The target is a single-stranded DNA-binding protein from Actinomycetes.

Target sequence: MTGKTPMTITGNLCADIELRFTPNGVAVTNFTVASTPRHYNKQTLKWEDGETLFIRCRVWRDQAENMAESRLRKGTRVTVTGNLQQASWQDEQENKHTVYELEAEDVAASMRYAQVTVKRIVRDQQESGTHTTQTRGAEAAQPV

Starting nanobody, numbered sequentially along its chain: EVQLVESGGGLVQAGGSLRLSCVASGIKGKSYNLAWYRQPPGNERDWVATILNQRKFYADSVKGRFTVSRDNAKNTLYLQMNSLEPEDTATYYCWDKDNEIWGQGTLVTVSS

Predicted starting complex, target first:
Amino acid sequence: MTGKTPMTITGNLCADIELRFTPNGVAVTNFTVASTPRHYNKQTLKWEDGETLFIRCRVWRDQAENMAESRLRKGTRVTVTGNLQQASWQDEQENKHTVYELEAEDVAASMRYAQVTVKRIVRDQQESGTHTTQTRGAEAAQPV
Amino acid sequence: EVQLVESGGGLVQAGGSLRLSCVASGIKGKSYNLAWYRQPPGNERDWVATILNQRKFYADSVKGRFTVSRDNAKNTLYLQMNSLEPEDTATYYCWDKDNEIWGQGTLVTVSS
């Protein structure tokens, strides 16, 4: 699709990460990032907060699972890169709701104010001296 | 050779219970992300339940009736199925996402 709207936002998680699965078994998490811009006021010699931007984000599949397992908490600073999209639905009273969501391509923990421990996801398949599976690949892609 | 072998399927009356087992052998790496899927006759494979590390997730159609669990000492994934309905009739497969391998399936038939 021409006209994708790429966006990067850095800010703090508004809640702990909650993982869920679609009926087809696809992992997903929705979360909101709060980004508060700051500016330096030369008259007061202080940094001052601007208006907070709240962006709803959605992450799928392995990255959603990795986020849920990474002990991210409310207040954790993250950077999210993806494409901004509009989402619409009707509630139980048939009122239409429209919001913007960032479909995330990548989520990174910010190290500006935190130390980060990395645990690599190791799959038992490509290394010399381990076992060889006979049925992987194509079938794994379909059920999720 | 890495293998997943399901067992415990069979014929059961509606309202009955079954417990499925999936025994893993030959796996030397991590096995944290395990799932049950089912394929009703003539239909596509549907997700049933996932255990991710210690957290358990269920399809809406089975919540409250099915329980996924595992015994790490036996390398076995379980699916306890209670209050079975004819719509639960399917071949049930276990899936190990970390090792990207399917079991061969076990047939469950629920009669009315």

All structures and binding outcomes here are computed, and none comes from an experiment.

What does G29R/F57R do to the starting nanobody, the first template? The variant ranks far lower. In the template, F57 in CDR2 rests against target L19 and F21, while G29 in CDR1 only grazes target D124. The variant cannot be placed reliably on the target. A charged arginine probably suits that hydrophobic patch poorly, though losing the flexible glycine may also matter.

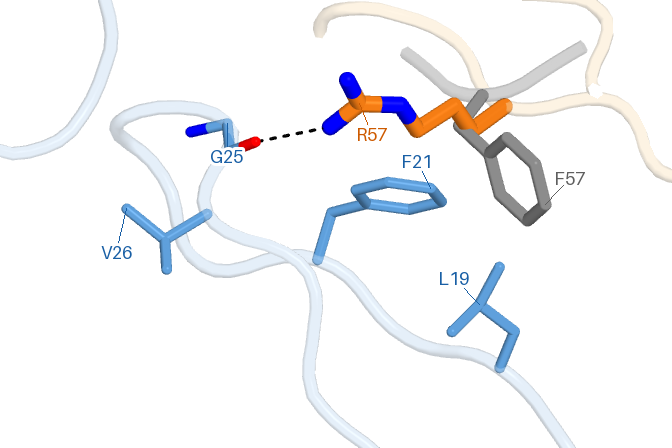
F57R is shown near target L19 and F21, with the old side chain gray, the new one orange and target residues blue. These views use one predicted model apiece and draw its polar contacts as dashes; the text counts only contacts that most of the models share.

How does L52H/R55I/K97I fare? It is predicted to bind far more weakly. The template's L52 lies against E65 and E69 on a target helix, R55 forms a salt bridge with target E69, and K97 in CDR3 pairs with target D62 and E65. The variant's position is uncertain, but removing positive charges opposite this acidic surface is a plausible cause.

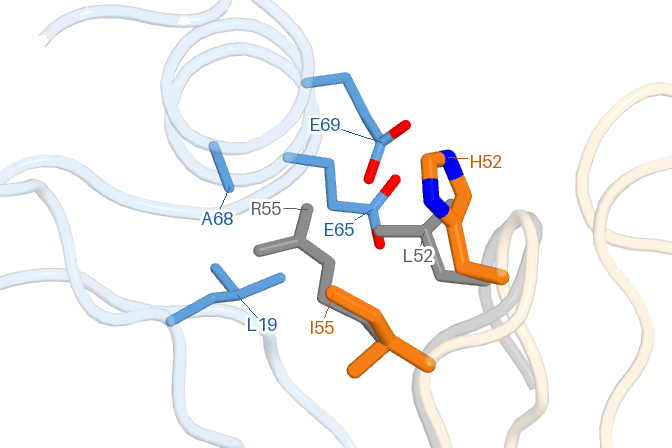
L52H/R55I is overlaid on the template's pose beside target L19, E65, A68 and E69.

What happens with I27T/T50V? This variant ranks lower. Binder I27 in CDR1 has no lasting contact with the target, whereas T50 in CDR2 sits against target F21. Valine keeps threonine's shape but lacks its hydroxyl. With no dependable model of the new complex, the contacts do not explain the loss.

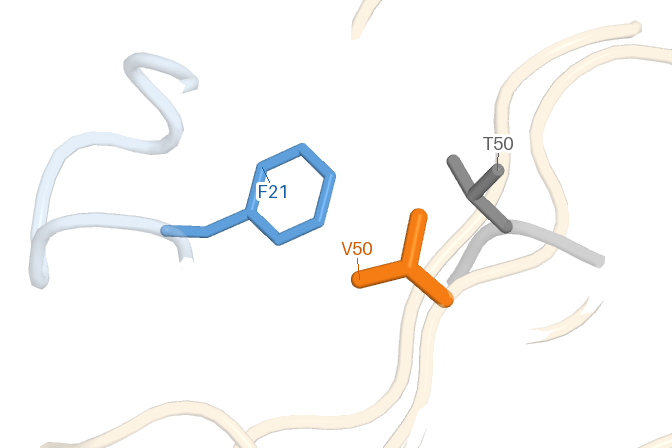
T50V is shown beside target F21.

Does W95D in CDR3 change anything? Yes, it is predicted to bind more weakly. Neither tryptophan nor aspartate touches the target consistently here, yet the nanobody shifts. The effect may be indirect, for example through the support a large ring gives to the binder's own loop.

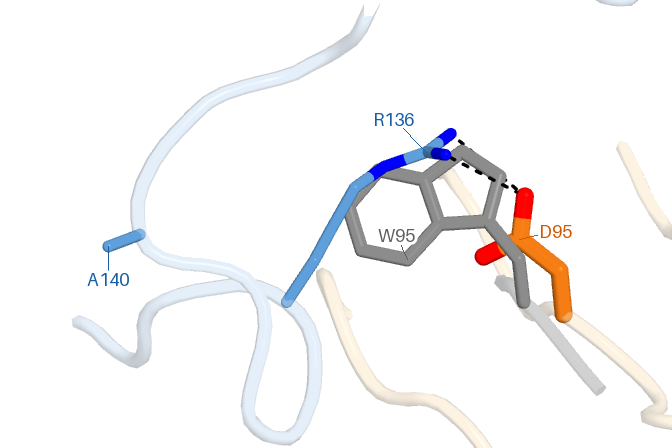
W95D is shown with target R136 and A140.

Where does G29N/K97A rank? Far lower than the template. Alanine cannot make the salt bridges that binder K97 forms with target D62 and E65, and asparagine adds a side chain where G29 brushed target D124. No clear binding arrangement emerges. The lost charge is a likely cause, although K97 is never changed alone.

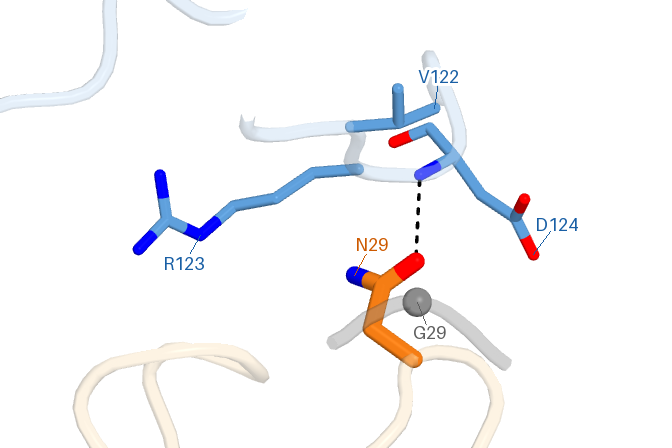
G29N is shown near target V122, R123 and D124.

What does R55Y do by itself? The variant is predicted to bind far more weakly, and its placement becomes unreliable. Binder R55 leans on target A68, hydrogen-bonds to its backbone and pairs with target E69. Tyrosine offers bulk without charge, which suggests that this site depends on arginine's positive, hydrogen-bonding tip.

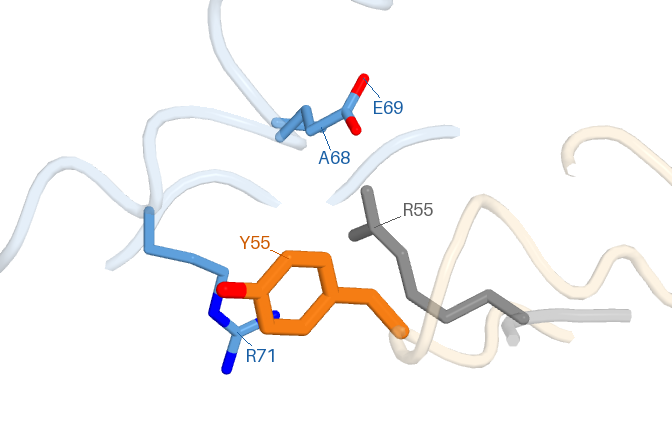
R55Y is shown with target A68, E69 and R71.

What comes of N99R in CDR3? It ranks higher and becomes the template. Binder N99 had no persistent target contact, but arginine reaches target D124, lying against it and forming a salt bridge. The nanobody shifts, bringing its K97 near the like charge of target R123. The new pairing apparently outweighs any repulsion there.

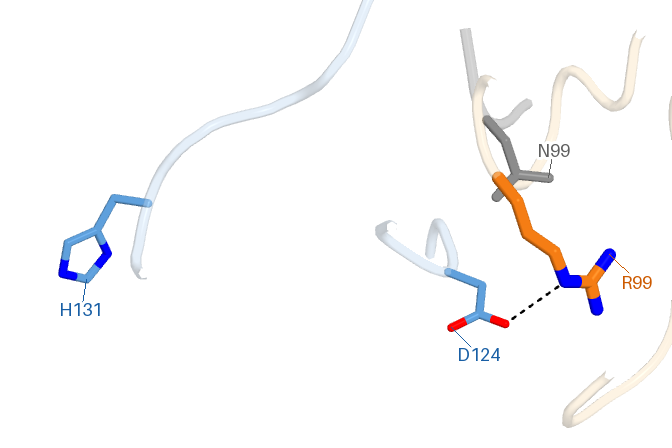
N99R is shown with target D124 and H131.

How does K28N/L52F/R55N compare with this new template? It ranks far lower, with no trustworthy placement. Binder K28 only skimmed target D124, but L52 and R55 both engaged the acidic helix. Asparagine lacks the reach and charge of R55, and phenylalanine may crowd target E65 and E69. The individual effects cannot be separated.

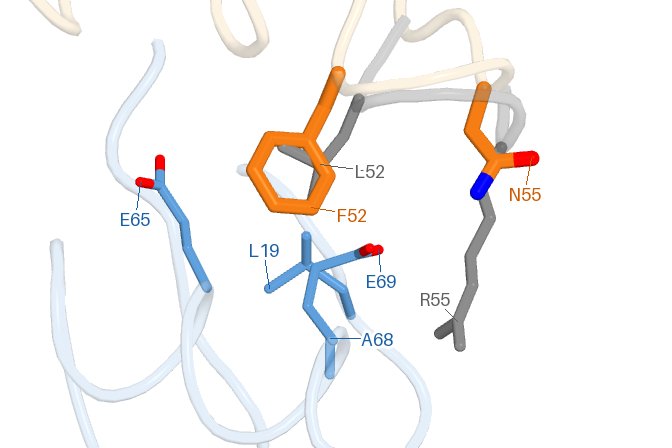
L52F/R55N is shown near target L19, E65, A68 and E69.

What is the effect of N53L in CDR2? The nanobody is predicted to bind far more weakly. Its N53 hydrogen-bonds to target E69, which a leucine side chain cannot do. The new complex is too uncertain to read, but a nonpolar group here would probably leave the glutamate short of a partner.

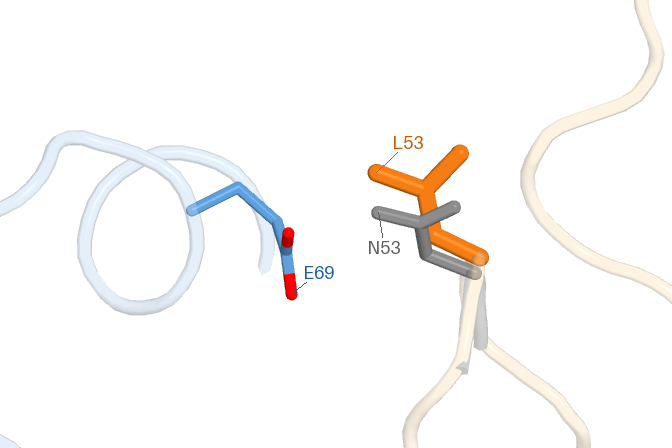
N53L is shown beside target E69.

And N53D, at the same position? It ranks lower, though the drop is smaller than with leucine. The hydrogen bond to target E69 gives way to a close approach of negative charges, and the binder moves. Aspartate has nearly asparagine's shape, so the neutral, hydrogen-donating amide appears to be what counts.

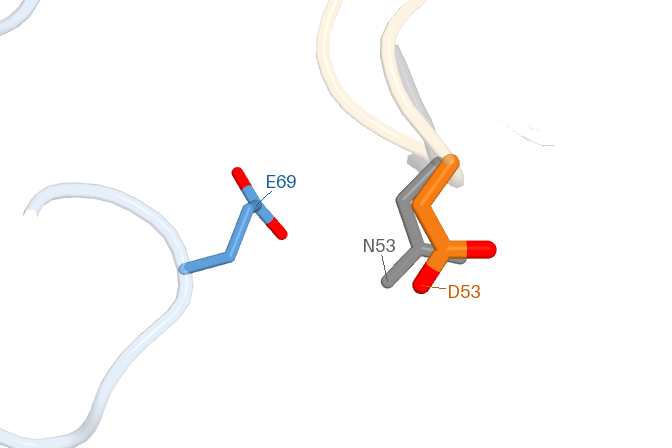
N53D is shown next to target E69.

What about N53R/R55T, which moves the positive charge along CDR2? This variant ranks far lower and has no well-defined position on the target. It replaces both the asparagine that hydrogen-bonds to target E69 and the arginine that forms a salt bridge with it. Net charge is unchanged, suggesting that the exact placement of these groups matters.

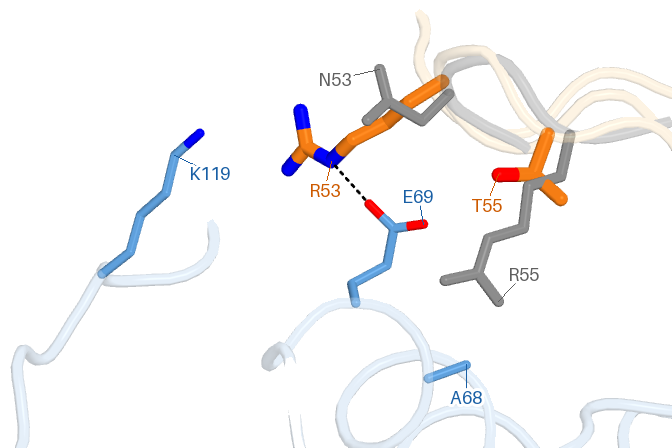
N53R/R55T is shown with target A68, E69 and K119.

How does the template respond to G29Y/F57Y/E100Y? The variant is predicted to bind more tightly, and all three substitutions are carried forward. Binder G29 had no stable contact in the template, whereas Y29 rests on target D124 and hydrogen-bonds to it. Y57 keeps the contact with target L19 and F21. E100 only brushed target Q134 and T135, while Y100 lies along target R123, D124 and Q125.

The nanobody also shifts: its framework W47 gains a backbone hydrogen bond with target P23, K97 settles against target R123, and R99 draws back from target D124. This variant alone cannot show which tyrosine is responsible for the gain.

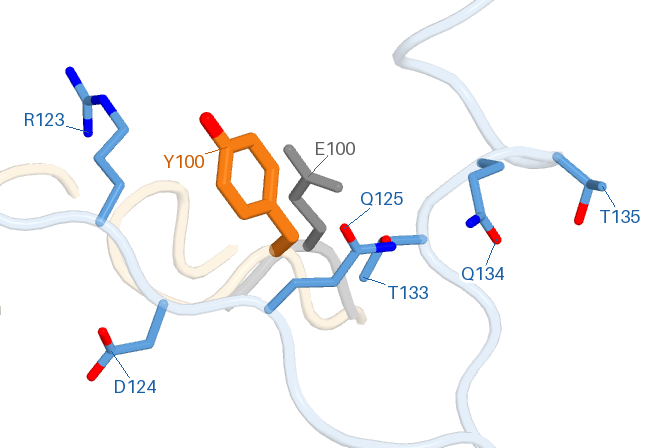
E100Y is shown with target R123, D124, Q125, Q134 and T135.

What follows from Y100V? The ranking is essentially unchanged, and the template keeps Y100. Valine loses the contacts with target R123, D124 and Q125 at no evident cost. That ring therefore seems dispensable, and the preceding gain may owe more to Y29, Y57 or the removal of E100.

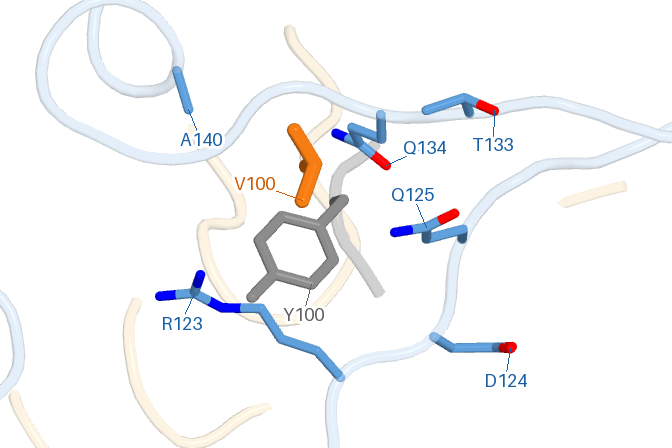
Y100V is shown near target R123, D124 and Q125.

How does Y32F/R55G/R99F turn out? It is predicted to bind far more weakly, and where it sits is unclear. In the template, Y32 grazes target E69 and K119, and R99 only skims target D124 to Q126, but R55 still holds target E69 and the A68 backbone. Losing R55 is the likeliest cause given R55Y, though the other substitutions may contribute.

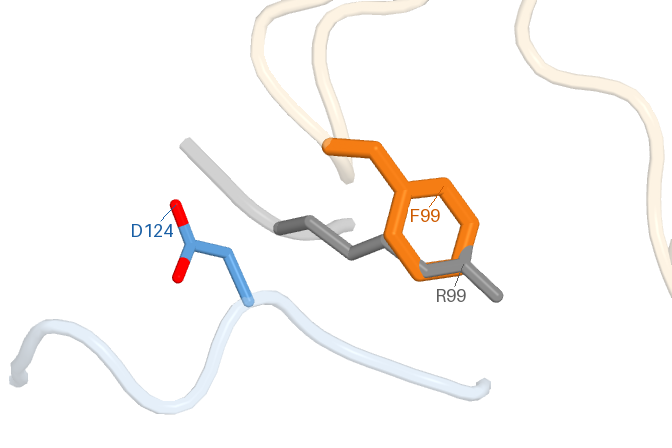
R99F is shown beside target D124.

What does K56P/D98A bring? It ranks higher and becomes the template. Binder position 56 in CDR2 makes no regular target contact as either lysine or proline. In CDR3, A98 gives up the salt bridge that D98 made with target R123, rests against that residue instead, and keeps the backbone hydrogen bond with target D124.

As the nanobody shifts, its Y29 gains contact with target R123 and a hydrogen bond to the D124 backbone. Binder K97 moves clear of target R123, and W47 loses its bond to target P23. Relief of charge repulsion, a better-seated Y29 or a stiffer CDR2 could each help, and neither substitution is tested alone.

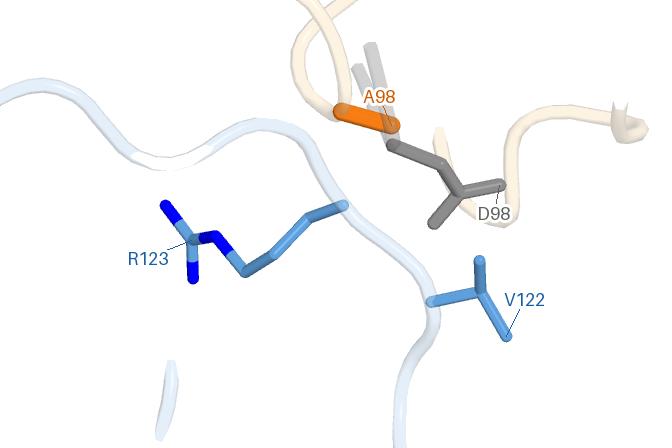
D98A is shown with target V122 and R123.

The best design overall carries G29Y/K56P/F57Y/D98A/N99R/E100Y. It is predicted to bind far more tightly than the starting nanobody, and its interface is modelled with confidence.

Final sequence: EVQLVESGGGLVQAGGSLRLSCVASGIKYKSYNLAWYRQPPGNERDWVATILNQRPYYADSVKGRFTVSRDNAKNTLYLQMNSLEPEDTATYYCWDKARYIWGQGTLVTVSS

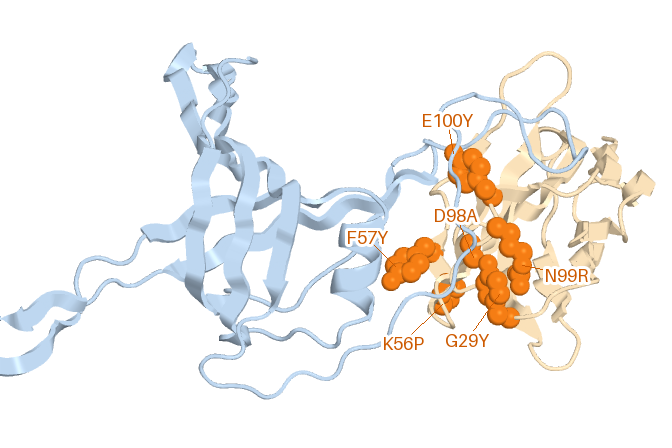
The whole final complex is shown with the target pale blue, the binder pale orange and the side chains that differ from the start as orange spheres.

Against this target, the predictions favor positive charges and hydrogen-bond donors facing the acidic helix. Binder R55 and N53 engage target E69 and have the clearest support from single substitutions. Alongside them, binder K97 pairs with target D62 and E65, N33 hydrogen-bonds to target E65, and L52 lies against the helix. At the hydrophobic patch of target L19 and F21, the favored designs keep an aromatic ring at binder position 57, with W47 and T50 also covering F21.

Along the target loop from I121 to D124, the predictions favor a combination of tyrosine at binder position 29 and a small, neutral residue at 98 that preserves the backbone hydrogen bond, accompanied by proline at 56 away from the contacts. Arginine at 99 helps when introduced, although its contact later fades. Position 100, which ends up against target Q142, tolerates valine as well as tyrosine where tested. The predictions argue against replacing R55, putting leucine or a negative charge at 53, or changing W95 to aspartate. Less certainly, they also argue against removing the charge at 97 or adding one at 57.